Biochemist: An arginine stands out on a strand of our target, a secreted protein from Stenotrophomonas, with aromatic rings from a 70-residue minibinder gathered around it.

The target sequence, possibly one domain of the protein, is: MKMSALPIGLTCALLMAPPVQAFPYVDLIDYPHQEANWDRFFALEGRLQHGFDAICGDTFCEGEYSDIRALRLRCSVDAVRGTVHECLWAFAASDLAVTPADGTVVARQPTWLCRLPLVAGTPVEAFHAALAARNPLHDPLPGTSQSAYDGLTECIY

The starting binder is: MKDEVEFEGYTEEDFFTPKEKYKVAVHLYRVARKLYDDMKENGTGSEKTLDGLEELMDNLEELIEWLAKQ

This is the structural model for those sequences.
């Protein structure tokens, strides 16, 4: 028997479609897609929101807006690599003024979408571990000295 | 603000859902109510200002009711 034909047939089999979908960004709440992760995500969001509320009066809320509310956190995940791609954290304030000249009531509701200063390739489990403390706002994100708090100063301030 | 930031298929509405908008509307209502009550108690505020605050509160009540049903 000469050279085997198996390399050609094997090569064709290796070129058949992989089972994994291309470009699989998913929400962090769905990675992994299981009930325990939903609880973990909401606990993370709650710790961050609580941490912000605890310090706003002495920091971000001393400026133009005195009552900034932390809202939804959303993170995208590269499901193939298991890495966090981006996180955005929403904020809103309410401002009410009366124009001195004519008594006109003016209402404003500014919003912010603040990016967390993540390094590329941050593993999902390392992300959760880094933010596991009761008040994780000032804790360093994986692989960097920057925290969620640092991201907020670049965004809100 | 429009979708200035492209974020993996998310839109502004994914961050400012009816639930989040409800929270913000309730907060603004409370601010308006507090200011109105303070002005009434202290005898301050023009009729135009008090009427403007009443109109704002009425509009927010309608919005809050609508958002609560979403």
């Amino acid at each position: 028997m000469k050279m085997s034909a198996l390399p050609i047939g094997l090569t064709c089999a290796l070129l058949m479609a992989p089972p994994v979908q291309a470009f699989p960004y998913v929400d962090l709440i769905d990675y992994p897609h299981q009930e325990a992760n939903w609880d973990r995500f909401f606990a993370l969001e709650g710790r961050l929101q609580h941490g912000f509320d605890a310090i706003c009066g002495d920091t971000f809320c001393e400026g133009e807006y005195s009552d900034i509310r932390a809202l939804r956190l959303r993170c995208s995940v590269d499901a193939v690599r298991g890495t966090v791609h981006e996180c955005l954290w929403a904020f809103a304030a309410s401002d009410l003024a009366v124009t001195p000249a004519d008594g006109t009531v003016v209402a404003r509701q500014p919003t912010w979408l603040c990016r967390l200063p993540l390094v590329a390739g941050t593993p999902v489990e390392a992300f959760h571990a880094a933010l596991a403390a009761r008040n994780p706002l000032h804790d360093p994100l994986p692989g960097t000295s920057q925290s969620a708090y640092d991201g907020l100063t670049e965004c809100i301030y | 603000m429009k979708d200035e930031v492209e974020f993996e298929g998310y839109t502004e509405e994914d961050f400012f859902t009816p639930k989040e908008k409800y929270k913000v509307a309730v907060h603004l209502y409370r601010v308006a109510r507090k200011l109105y009550d303070d002005m009434k108690e202290n005898g301050t505020g023009s009729e135009k200002t008090l009427d403007g605050l009443e109109e704002l509160m009425d509009n927010l009540e309608e919005l809050i009711e609508w958002l609560a049903k979403q």

How do they fit together?

Structural biologist: Every structure and binding effect here is computed, and none is measured. The binder's early loop lies across the target's strands, near that arginine, Arg74. Its first helix runs from target Leu71 toward Leu96, and its second reaches target Val98 and Val105.

Biochemist: The starting design is our running best. In its first helix, Val24 touches target Gln109 and makes a backbone hydrogen bond to it. What does Val24Ile do?

Structural biologist: Predicted binding is about the same, so valine stays. Isoleucine reaches target Leu71 and Ala92 as well as Gln109, but the hydrogen bond goes, as does binder Glu20's contact with Leu71. The gains and losses may cancel.

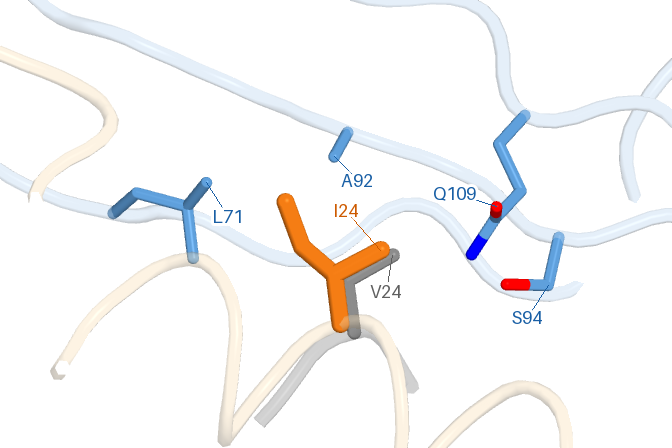
Val24Ile, with the old side chain in gray, the new one in orange and target Leu71, Ala92, Ser94 and Gln109 in blue. The close-ups each come from a single predicted structure, whose polar contacts are dashed; the discussion ignores those that don't recur across predictions.

Biochemist: Glu20, on the same helix, rests against target Leu71. How does Glu20Tyr fare?

Structural biologist: It brings a large predicted loss. The mutant cannot be placed on the target with confidence, so there are no reliable new contacts to explain why.

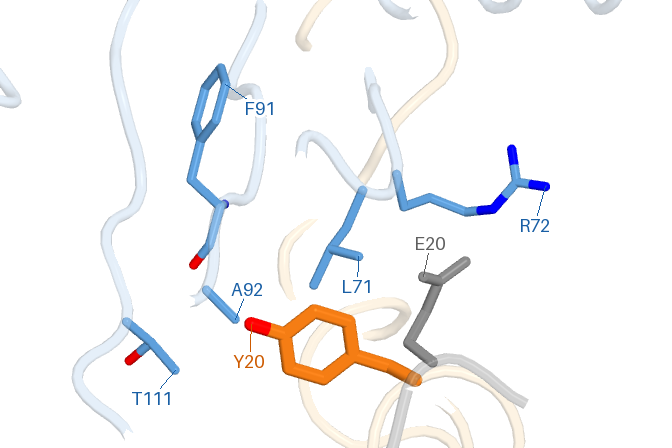
Glu20Tyr, laid onto the earlier design's pose, near target Leu71, Arg72 and Ala92.

Biochemist: In the binder's second helix, Leu53 contacts target Val105. What about Leu53Phe?

Structural biologist: The modelled interface deteriorates. Phenylalanine still meets Val105, and other binder residues even gain contacts with target Leu71 and Leu96, so the contacts don't explain it. The rigid ring may fit less comfortably than leucine.

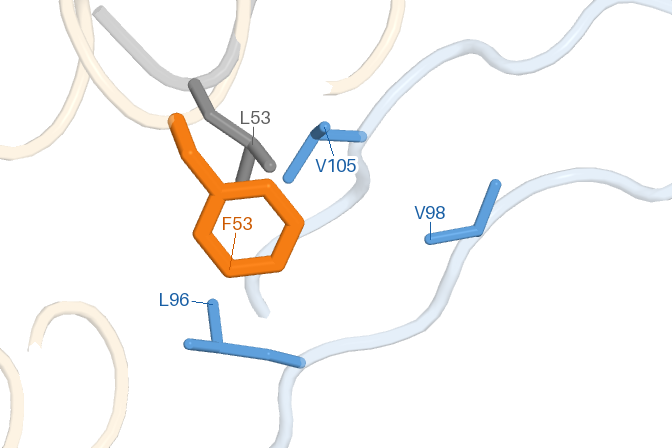
Leu53Phe beside target Leu96, Val98 and Val105.

Biochemist: Glu8, in the binder's loop, has no lasting contact with the target. What happens with Glu8His?

Structural biologist: The predicted effect is neutral. Histidine lies against target Phe23, Tyr25, Ser76 and His85, but covering that patch seems to add little, and the swap is not kept.

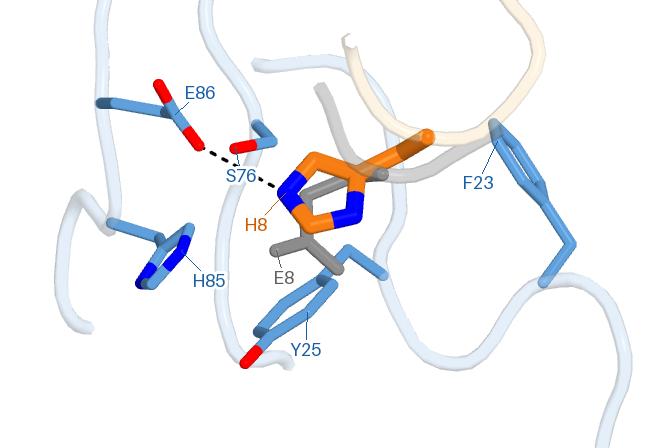
Glu8His with target Phe23, Tyr25, Ser76 and His85.

Biochemist: And Leu35Phe, where the first helix's leucine meets target Leu96?

Structural biologist: The modelled interface is no better or worse. The ring keeps Leu96 and extends to target Val98, while binder Leu28 also picks up Leu96. There appears to be room for bulk here, but no reward for it.

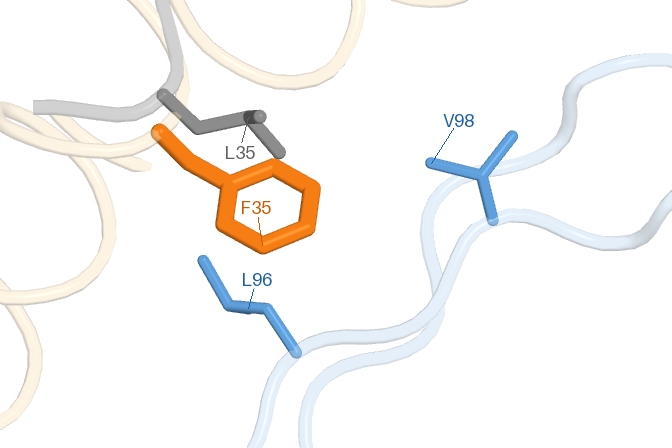
Leu35Phe next to target Leu96 and Val98.

Biochemist: Gly52, in the second helix, only grazes target Val105. What does Gly52Ala give?

Structural biologist: That swap is predicted to diminish binding. Alanine still only grazes Val105, binder Lys48 loses its hydrogen bond to target Thr104, and binder Arg30 comes near the similarly charged target Arg69. Alanine usually suits a helix, but here its methyl may shift how the binder sits, outweighing new contacts with target Leu96.

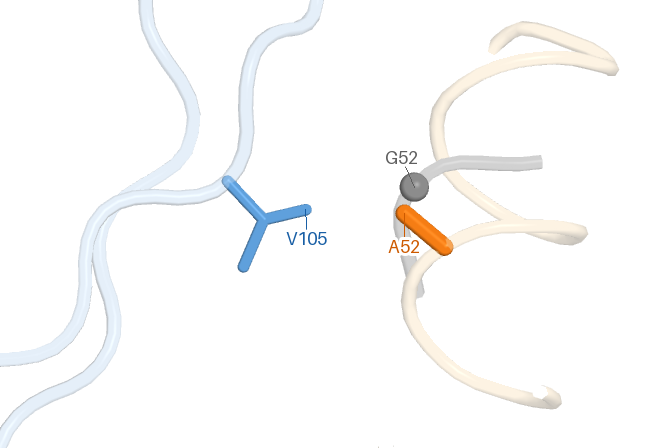
Gly52Ala alongside target Val105.

Biochemist: A turn further on, binder Leu56 lightly brushes target Leu96, Val105 and Ala107. How about Leu56Val?

Structural biologist: The predicted effect is negative. Valine stays marginally in touch with Leu96 and Val105 but no longer reaches Ala107. Its shorter reach, or its weaker preference for helices, could be responsible.

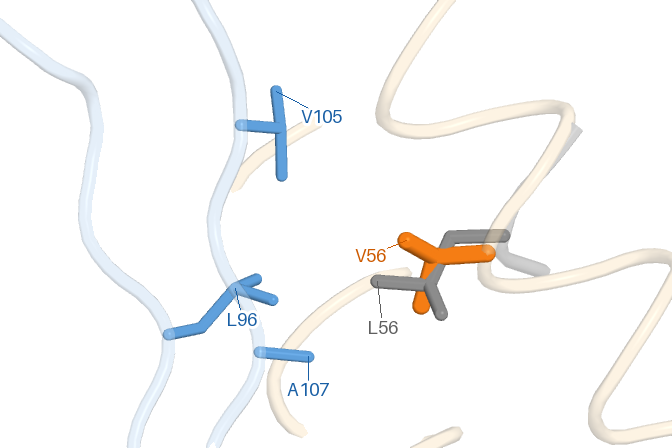
Leu56Val with target Leu96, Val105 and Ala107.

Biochemist: Back at binder Glu8, which has no steady partner on the target, what does Glu8Tyr do?

Structural biologist: Predicted binding hardly moves. Tyrosine settles against target Tyr25, but as with histidine, a ring here makes contact without evident benefit.

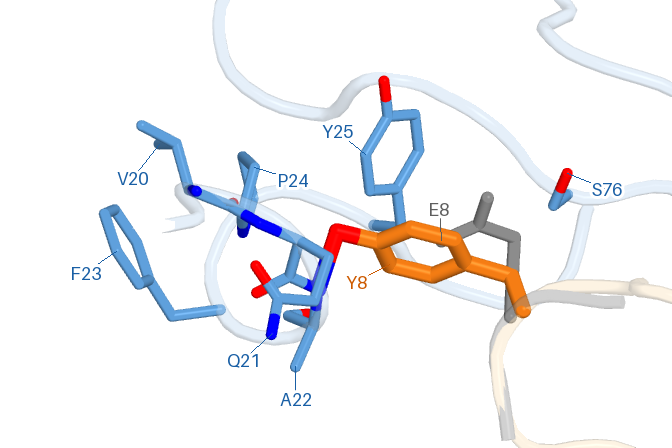
Glu8Tyr near target Gln21, Phe23, Tyr25 and Ser76.

Biochemist: Val5, also in the binder's loop, just skims target Leu88. What follows from Val5Asp?

Structural biologist: There is no appreciable predicted change. Aspartate makes no persistent target contact, while binder Tyr10 gains one with target Cys75. The valine probably contributes little to the interface.

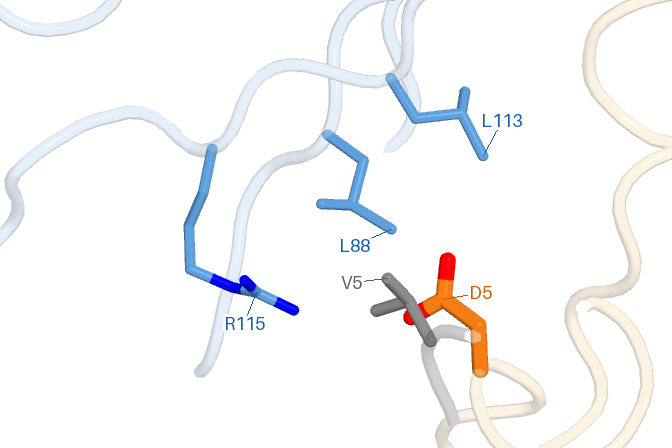
Val5Asp with target Leu88, Leu113 and Arg115.

Biochemist: Leu53Asn puts a polar side chain where the binder's leucine meets target Val105. What is the result?

Structural biologist: It is a predicted loss. Asparagine has only glancing contact with target Leu96 and Val105, and binder Lys48 trades its hydrogen bond with target Thr104 for one to the backbone of target Asp102. Taken with the phenylalanine mutant, this suggests that both leucine's shape and its nonpolar character matter.

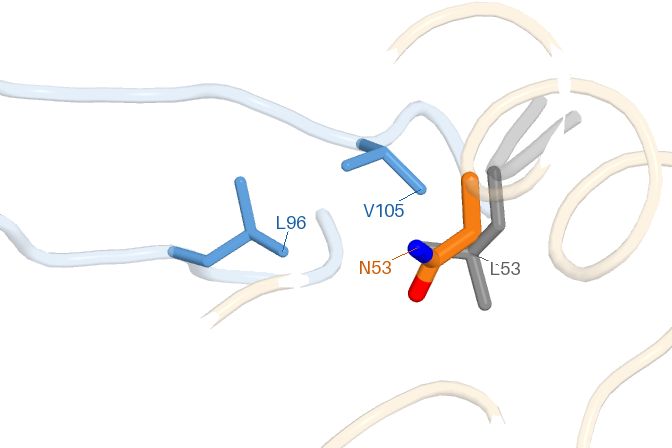
Leu53Asn beside target Leu96 and Val105.

Biochemist: The running best is still the starting design. Its Leu28, in the first helix, sits against target Ser94, Ala107 and Gln109. What about Leu28Met?

Structural biologist: This swap is predicted to boost binding, and the mutant becomes the running best. Methionine keeps those neighbours and adds a backbone hydrogen bond to Ser94, while binder Phe15 gains contact with target Arg72. An unbranched, flexible side chain may let the helix settle closer to the strands.

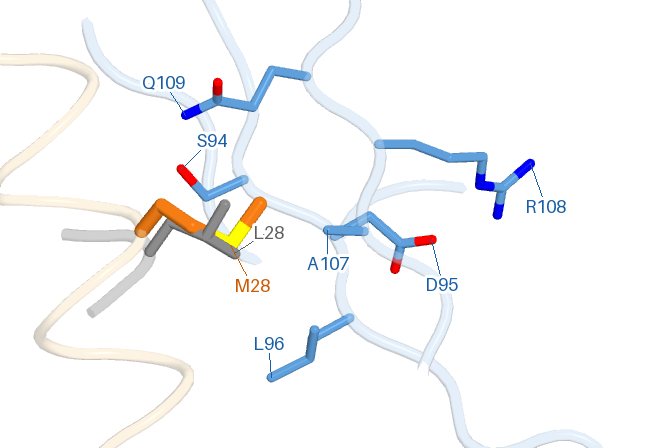
Leu28Met among target Ser94, Leu96, Ala107 and Gln109.

Biochemist: Next door, binder His27 now hydrogen-bonds to target Asp67 and Ser94, and also touches Arg69. How does His27Met compare?

Structural biologist: The modelled interface improves, so Met27 joins Met28 in the running best. Methionine gives up the hydrogen bonds but lies along target Asp67, Ile68, Arg69, Ala93 and Ser94. Binder Val31 and Lys34 also reach target Tyr65, although binder Val24 loses its hold on target Gln109. The broader fit plausibly outweighs the lost bonds, since even charged residues offer carbon surfaces to lean on.

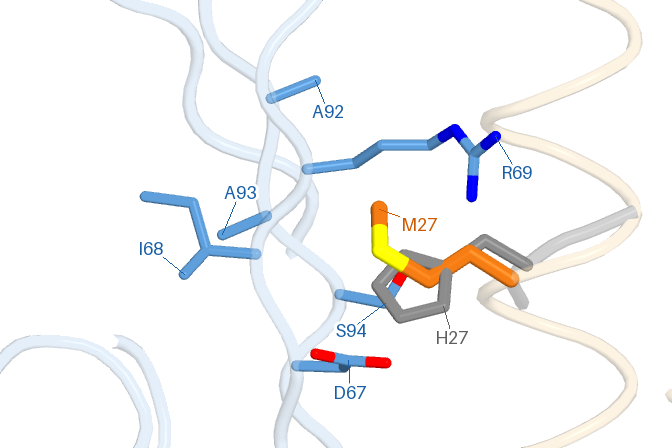
His27Met with target Asp67, Ile68, Arg69, Ala93 and Ser94.

Biochemist: Glu4, near the binder's amino terminus, makes no regular target contact. What does Glu4Asp change?

Structural biologist: The predicted effect is negligible, and glutamate stays. Aspartate keeps the charge and likewise finds no partner. Binder Tyr10 loses a hydrogen bond to the backbone of target Cys75, and binder Phe15 loses contact with target Arg72, apparently at little cost.

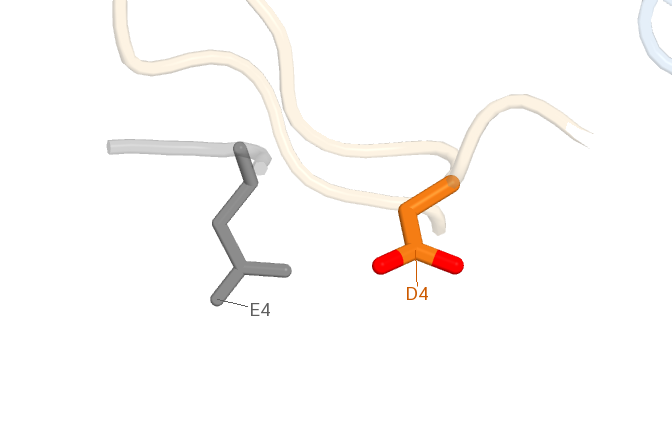
Glu4Asp, with the old binder laid onto the new pose and no target residue close enough to draw.

Biochemist: Binder Met27 spans target Asp67, Ile68, Arg69, Ala93 and Ser94. What happens with Met27Arg?

Structural biologist: Predicted binding holds level, so methionine remains. Arginine forms salt bridges with target Asp53 and Asp67, but it also sits against the positive Arg69 and covers less of the strands. Repulsion and lost packing may offset the attraction.

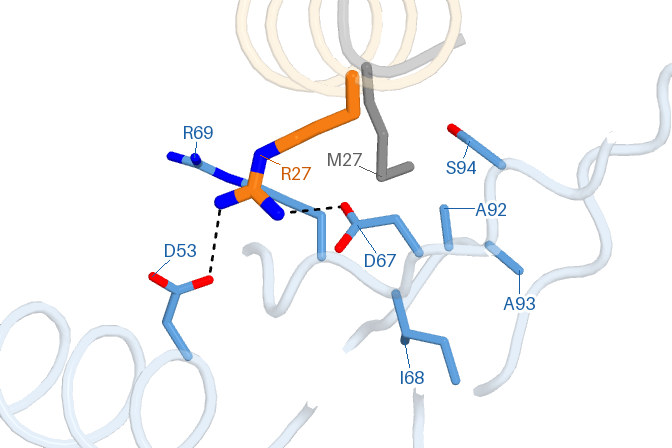
Met27Arg near target Asp53, Asp67, Arg69 and Ser94.

Biochemist: In the binder's loop, Phe15 nestles among target Arg72, Arg74, Leu88, Ala90 and Leu113. How does Phe15Val do?

Structural biologist: The modelled interface deteriorates. Valine retains Ala90 and Leu113 but loses Leu88 and the arginines. It is probably too short to fill this site, and a regained backbone hydrogen bond from binder Val24 to target Gln109 does not compensate.

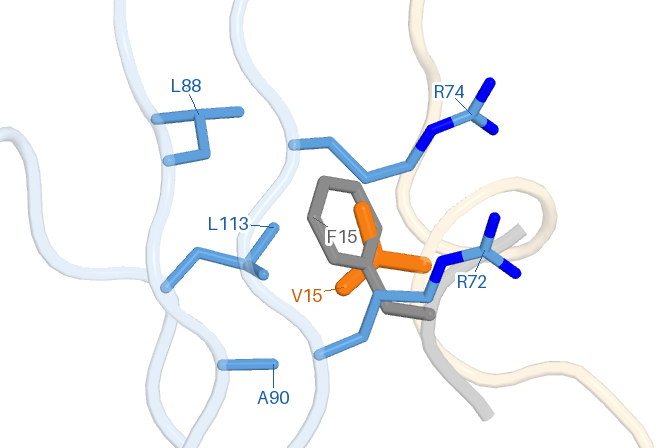
Phe15Val with target Arg72, Arg74, Leu88, Ala90 and Leu113.

Biochemist: And Phe15Met, replacing the same ring between those target arginines and nonpolar residues?

Structural biologist: The predicted effect is positive, and Met15 enters the running best. Methionine keeps all the ring's partners, while binder Phe7 and Tyr10 gain contact with target Ser76, and Tyr10 with target Cys75 too. Reach seems to matter more than aromaticity: methionine has the length valine lacks, and its flexibility may help the loop settle.

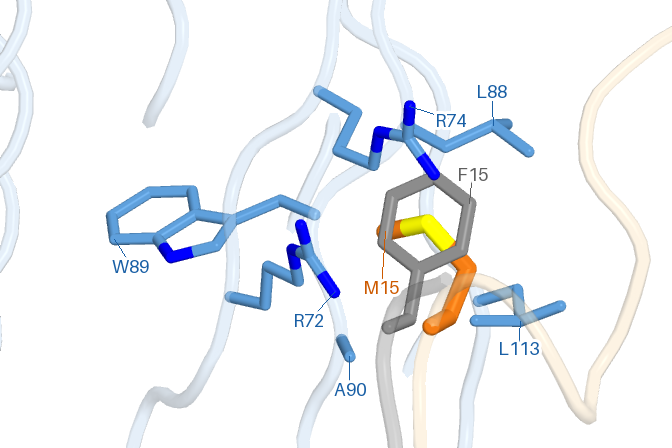
Phe15Met among target Arg72, Arg74, Leu88, Ala90 and Leu113.

Biochemist: Binder Leu35 now touches target Tyr65 as well as Leu96. What does Leu35Ala do?

Structural biologist: Predicted binding is essentially unchanged, so leucine stays. Alanine keeps only Tyr65. Binder Met28 and Leu56 also lose target Leu96, though binder Leu53 gains it. A salt bridge from binder Lys34 to target Glu64 disappears as one forms from binder Glu20 to target Arg72. With phenylalanine neutral earlier, size seems to matter little here.

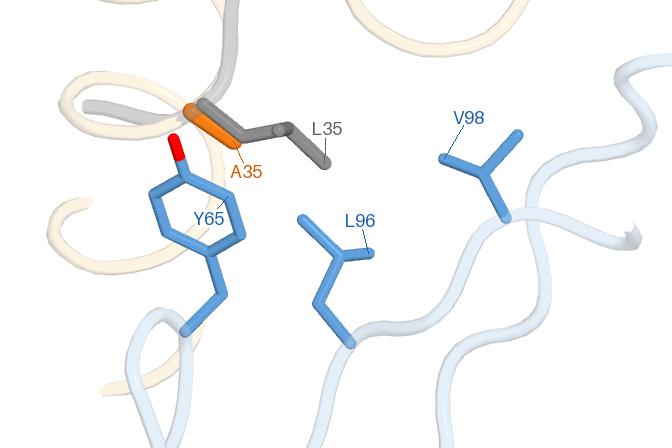
Leu35Ala beside target Tyr65, Leu96 and Val98.

Biochemist: Which design comes out best overall?

Structural biologist: It is Phe15Met/His27Met/Leu28Met, with a large predicted gain over the start and a confidently modelled interface.

Its sequence is: MKDEVEFEGYTEEDMFTPKEKYKVAVMMYRVARKLYDDMKENGTGSEKTLDGLEELMDNLEELIEWLAKQ

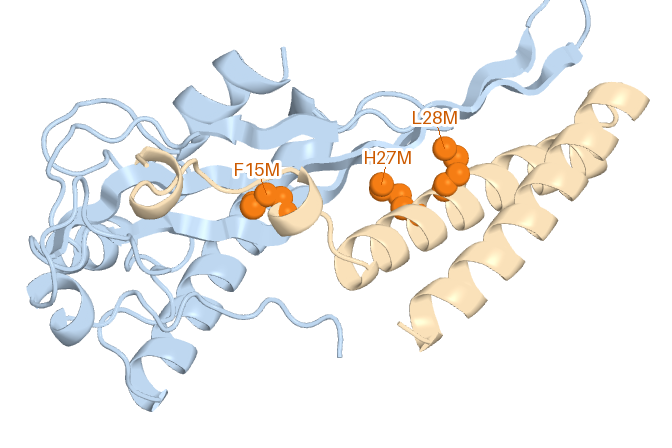
The whole final complex, with the target in pale blue, the binder in pale orange and the Phe15Met/His27Met/Leu28Met side chains as orange spheres.

Biochemist: So what does this target want from a binder?

Structural biologist: The predictions favor long, flexible, nonpolar side chains lying across its strands. Methionine suits binder position 15, between the target's arginines and the Leu88, Ala90 and Leu113 patch. It also suits positions 27 and 28, around target Ser94, although arginine does about as well at 27. Binder Phe7, Tyr10, Phe16 and Val31 supply further modelled contacts, but no swap tests them.

In the binder's second helix, the predictions favor keeping Gly52, Leu53 and Leu56 near target Leu96 and Val105. Binder positions 4, 5, 8, 24 and 35 tolerate the swaps tried without benefit, so extra contact alone is a poor guide. The predictions argue against shortening position 15 or 56 to valine, putting alanine at 52, using phenylalanine or asparagine at 53 and, most of all, replacing Glu20 with tyrosine.